# Side-chain changes in an antibody Fv against a DUF5659 domain-containing protein

An asparagine on a strand of the target, a DUF5659 domain-containing protein, met two aromatic side chains of the starting antibody Fv, within a site that also offered phenylalanines and basic residues. All structures and binding effects described here were computed, and would need to be confirmed by experiment.

Target sequence: MMKKLTSFTKLTTGEGVRIAFTFSEVDEMGKLISQNNKGNFILVDDAIKAKIDDIEKFINENFLADQEV

Starting Fv: VH: EVQLVQSGAEVKKPGSSVKVSCKASGGSFSNYAISWVRQAPGQGLEWMGGIIPKLRSTNYAQKFQGRVTITADESTSTAYMELSSLRSEDTAVYYCARGLEEYFDDSLDSWGQGTLVTVSS VL: NFMLTQPHSVSESPGKTVTISCTRSSGSIDDNYLYWYQQRPGSAPTTVIYRANKRPSGVPDRFSGSIDSSSNSASLTISGLKTEDEADYYCQSYDDDTFEIVFGGGTKLTVL

Binder residues carry H: (heavy chain) or L: (light chain), and target residues have no prefix. Numbering is sequential along each chain. The reference is the best design at each point, initially the starting Fv.

## Trial 1: L:F99N

With L:F99N, predicted binding deteriorated relative to the reference. In CDR-L3, L:F99 had rested against R18 and N40, whereas the variant could not be placed reliably. The small amide probably could not replace the ring's broad packing surface.

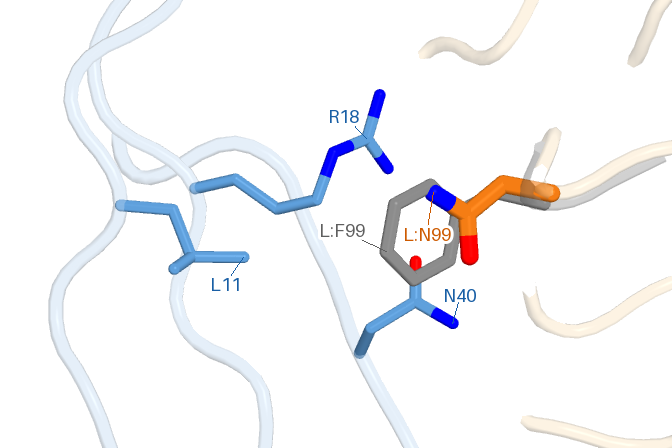
L:F99N overlaid on the earlier pose near L11, R18 and N40, with the old side chain gray, the new one orange and target residues blue. Only one of the repeated predictions is pictured each time, with dashes for its possible hydrogen bonds; the discussion ignores those that don't recur across predictions.

## Trial 2: L:D96Q and L:F99Q

In the calculations, L:D96Q with L:F99Q appeared to compromise binding. The pair removed both the charge that L:D96 used in a salt bridge to K38 and the ring lying against R18 and N40. No dependable pose emerged, and either loss could have been responsible.

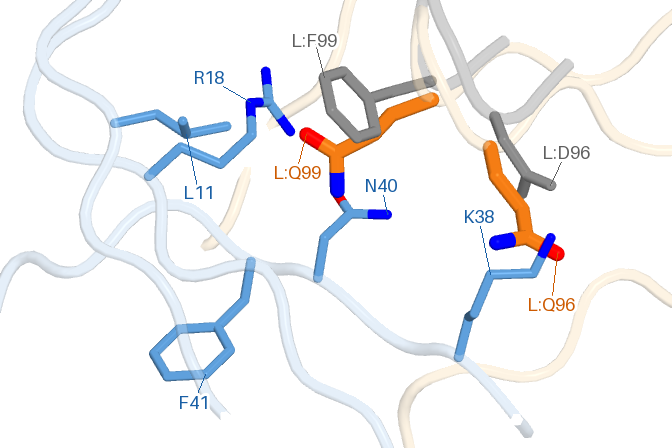
L:D96Q and L:F99Q overlaid on the earlier pose near R18, K38 and N40.

## Trial 3: H:F104Y and L:Y33R

The binder was modified through H:F104Y and L:Y33R, and its predicted affinity rose. In CDR-H3, H:F104 had contacted F21; the tyrosine lay against K3, F21 and F23 and hydrogen-bonded to K3. In CDR-L1, L:R33 reached K38, where L:Y33 had lacked a stable contact. Either change could have helped, and both were carried forward.

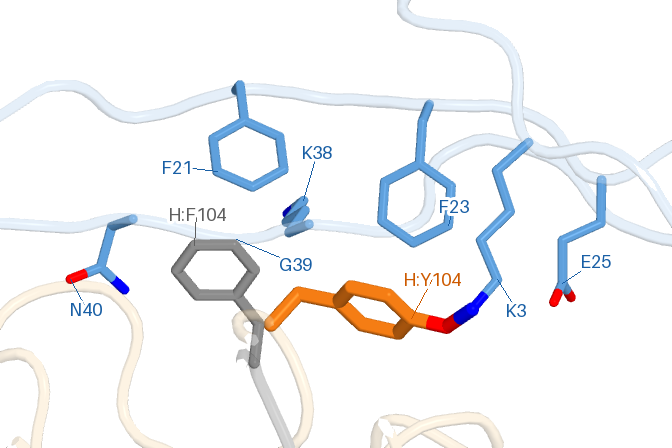
H:F104Y with K3, F21 and F23.

## Trial 4: L:D96Q

L:D96Q, compared with the reference, was predicted to reduce affinity sharply. The aspartate had formed a salt bridge with K38, and the variant's placement was uncertain. Glutamine is polar but longer and uncharged, which suggested that a short acid suited this lysine.

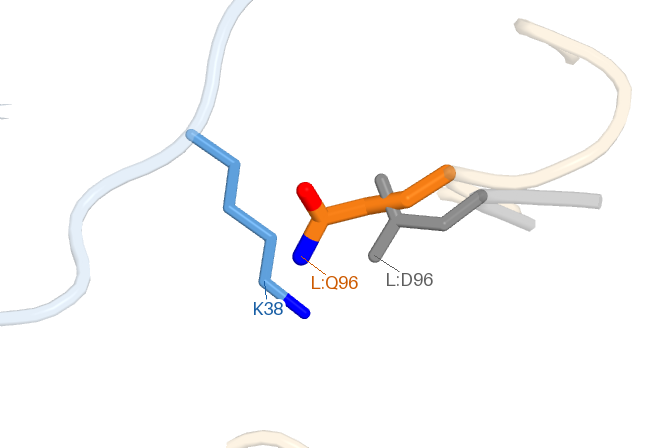
L:D96Q overlaid on the earlier pose beside K38.

## Trial 5: H:R56V and H:Y104K

With H:R56V and H:Y104K, modelled binding deteriorated. H:R56 of CDR-H2 had leaned on V44, and H:Y104 on K3, F21 and F23; the new contacts could not be assigned. Lysine may have been repelled by K3, or valine may have fallen short of V44.

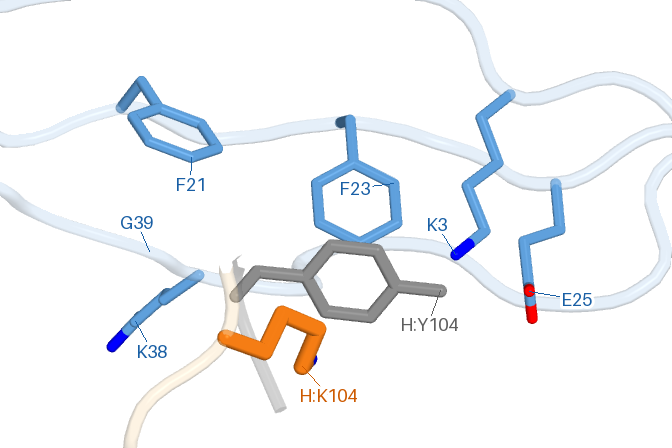
H:Y104K with K3, F21 and F23.

## Trial 6: H:S57E and H:Y104N

In the model, H:S57E with H:Y104N appeared to compromise binding severely. H:S57 had fitted against F41 and I42 and hydrogen-bonded to the I42 backbone. No trustworthy complex was obtained, but crowding at that backbone and loss of the ring beside F21 and F23 were both plausible causes.

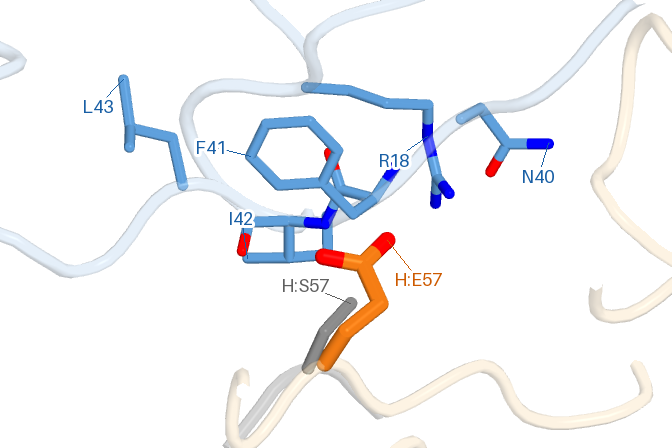
H:S57E overlaid on the earlier pose near R18, F41 and I42.

## Trial 7: H:S57K and L:F99I

The binder received H:S57K and L:F99I, and its computed affinity fell steeply, leaving the pose unresolved. Lysine may have disrupted the serine's hydrogen bond to I42. Isoleucine, although hydrophobic, lacks the flat face that had met R18 and N40. The two effects could not be separated.

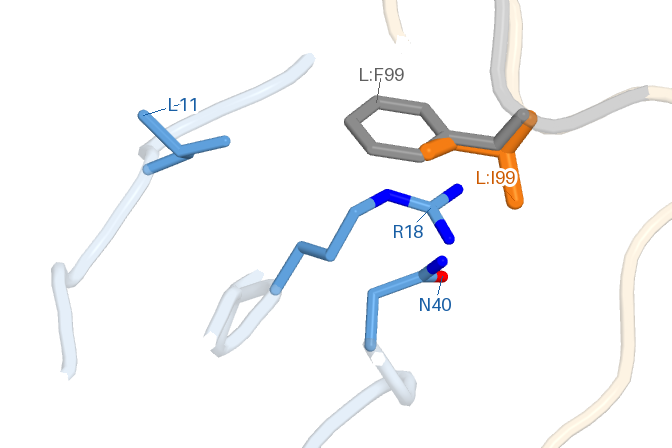
L:F99I overlaid on the earlier pose near L11, R18 and N40.

## Trial 8: H:N31K and H:D105N

H:N31K with H:D105N was predicted to enhance affinity. H:N105 formed a hydrogen bond to N40, where the aspartate had held no stable contact; neither residue at H:31 in CDR-H1 engaged the target steadily. Elsewhere, H:S57 lost its packing against F41, and a like-charge approach between H:E101 and E25 disappeared. The new bond or the eased repulsion may have contributed, and both changes entered the reference.

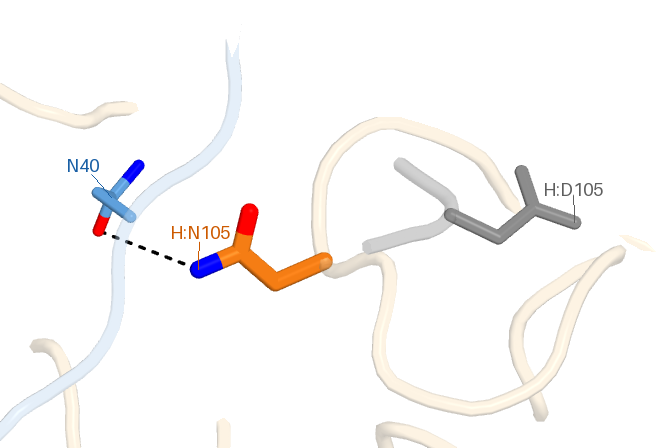
H:D105N beside N40, with the old binder overlaid on the new pose.

## Trial 9: H:L55H and H:R56Y

With H:L55H and H:R56Y, predicted binding deteriorated greatly. H:L55 had packed against F41 and H:R56 against V44, but the variant had no convincing placement. A polar imidazole and a rigid phenol may have fitted these nonpolar residues less well than the original aliphatic segments.

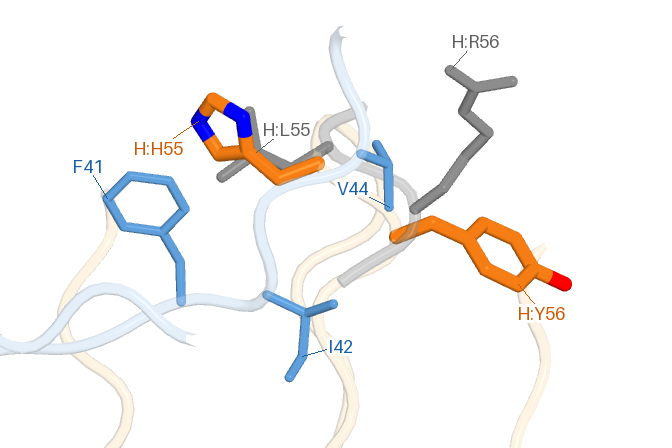
H:L55H and H:R56Y with F41, I42 and V44.

## Trial 10: H:T58P and H:N105E

As computed, H:T58P with H:N105E appeared to weaken binding greatly, and the geometry became uncertain. H:T58 had only grazed I42, but proline could have distorted the backbone next to H:S57. Glutamate also replaced the amide bonded to N40 with a longer, charged group.

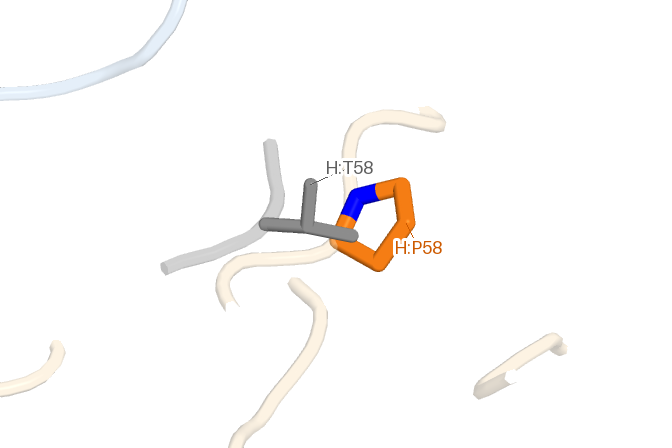
H:T58P, with no target residue close enough to be drawn.

## Trial 11: L:D96Y

The binder was altered by L:D96Y, and its expected affinity fell. Both the aspartate of this reference and the tyrosine lay against K38, so the contacts alone did not explain the decline. Lost electrostatic attraction to the lysine would fit both this result and L:D96Q.

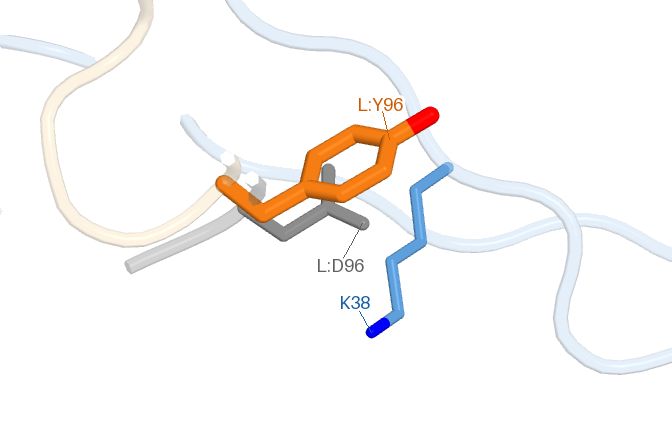
L:D96Y beside K38.

## Trial 12: L:T98I

L:T98I, compared with the reference, was predicted to enhance affinity and was retained. Neither side chain at this CDR-L3 position touched the target consistently, so the contacts left the gain unexplained.

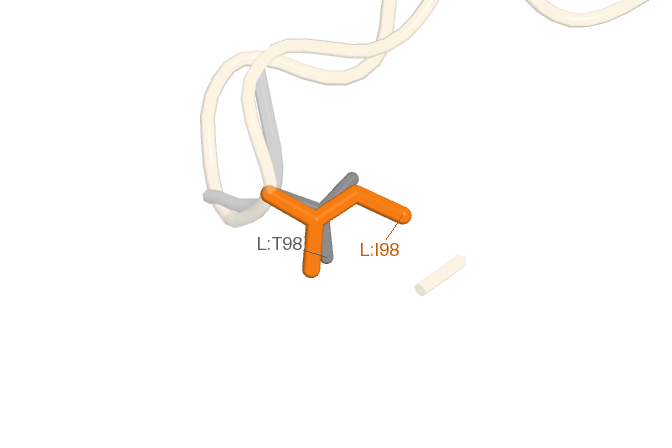
L:T98I, with no target residue near enough to be shown.

## Trial 13: H:Y104V

With H:Y104V, modelled binding deteriorated. In this reference the tyrosine had packed against F23, whereas valine merely brushed K3. The short, branched side chain probably could not reach the target's aromatic surface.

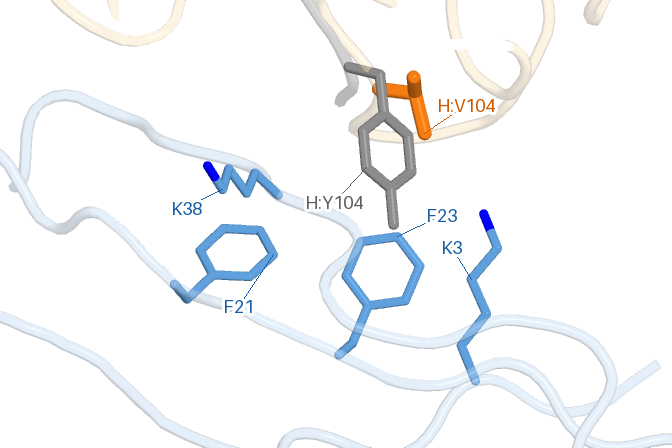
H:Y104V with K3, F21, F23 and K38.

## Trial 14: H:S57G and H:E101Y

In the calculations, H:S57G with H:E101Y appeared to compromise binding severely, and no reliable arrangement was found. Glycine removed the side chain that had sat against I42 and may have loosened CDR-H2. Tyrosine could not preserve the salt bridge from H:E101 in CDR-H3 to K3. Neither change was tested alone.

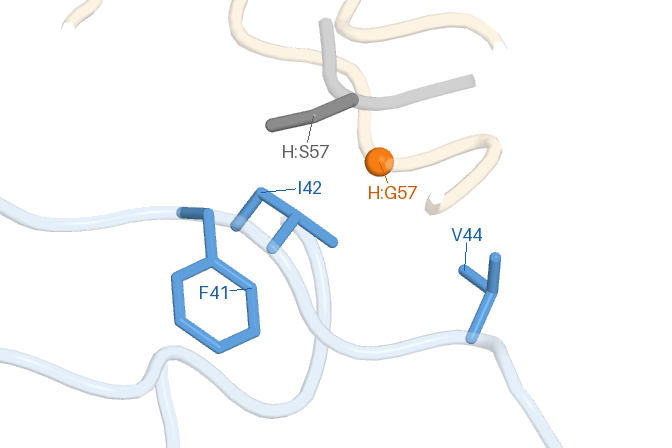
H:S57G with F41, I42 and V44.

## Trial 15: H:Y104F

The binder was modified through H:Y104F, and its predicted affinity rose, so the change was kept. The tyrosine had contacted only F23, no longer bonding to K3, while phenylalanine packed against both F21 and F23. Removing a hydroxyl that lacked a target partner may have let the ring settle better. This reversal hinted that L:Y33R had supplied the gain in trial 3, although the surrounding sequence had since changed.

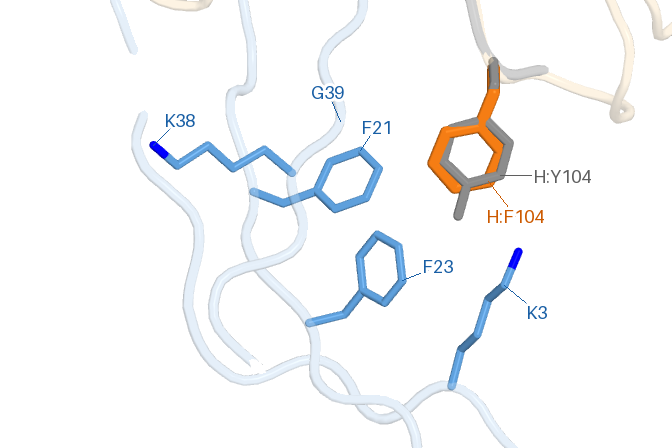
H:Y104F with K3, F21 and F23.

## The design with H:N31K, H:D105N, L:Y33R and L:T98I

Best design overall: VH: EVQLVQSGAEVKKPGSSVKVSCKASGGSFSKYAISWVRQAPGQGLEWMGGIIPKLRSTNYAQKFQGRVTITADESTSTAYMELSSLRSEDTAVYYCARGLEEYFNDSLDSWGQGTLVTVSS VL: NFMLTQPHSVSESPGKTVTISCTRSSGSIDDNRLYWYQQRPGSAPTTVIYRANKRPSGVPDRFSGSIDSSSNSASLTISGLKTEDEADYYCQSYDDDIFEIVFGGGTKLTVL

This Fv was predicted to bind far better than the starting one, and its interface was modelled with moderate confidence.

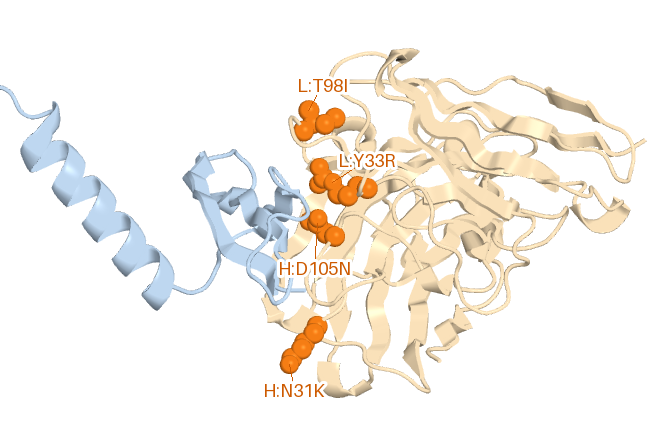
The final complex, with the target pale blue, the binder pale orange and side chains that differ from the start as orange spheres.

The predictions favored two aromatic anchors: phenylalanine at H:104 against F21 and F23, and phenylalanine at L:99 against L11, R18, A20 and N40. They also favored aspartate at L:96 beside K38 and, without a clear structural reason, isoleucine at L:98.

Evidence from paired changes was less direct. It supported glutamate at H:101 for K3, a neutral amide at H:105 for N40, and a CDR-H2 in which H:L55 and H:R56 packed against F41 and V44 while the small H:S57 bonded to the I42 backbone. Hydrogen bonds from H:N59 to R18, L:N32 to N37 and L:Y94 to N40 completed the modelled interface but were never probed.

The predictions disfavored replacing either anchor with a nonaromatic side chain, removing the acids that faced the target's lysines, or remodelling H:55 to H:58, where every variant tried was expected to bind more weakly.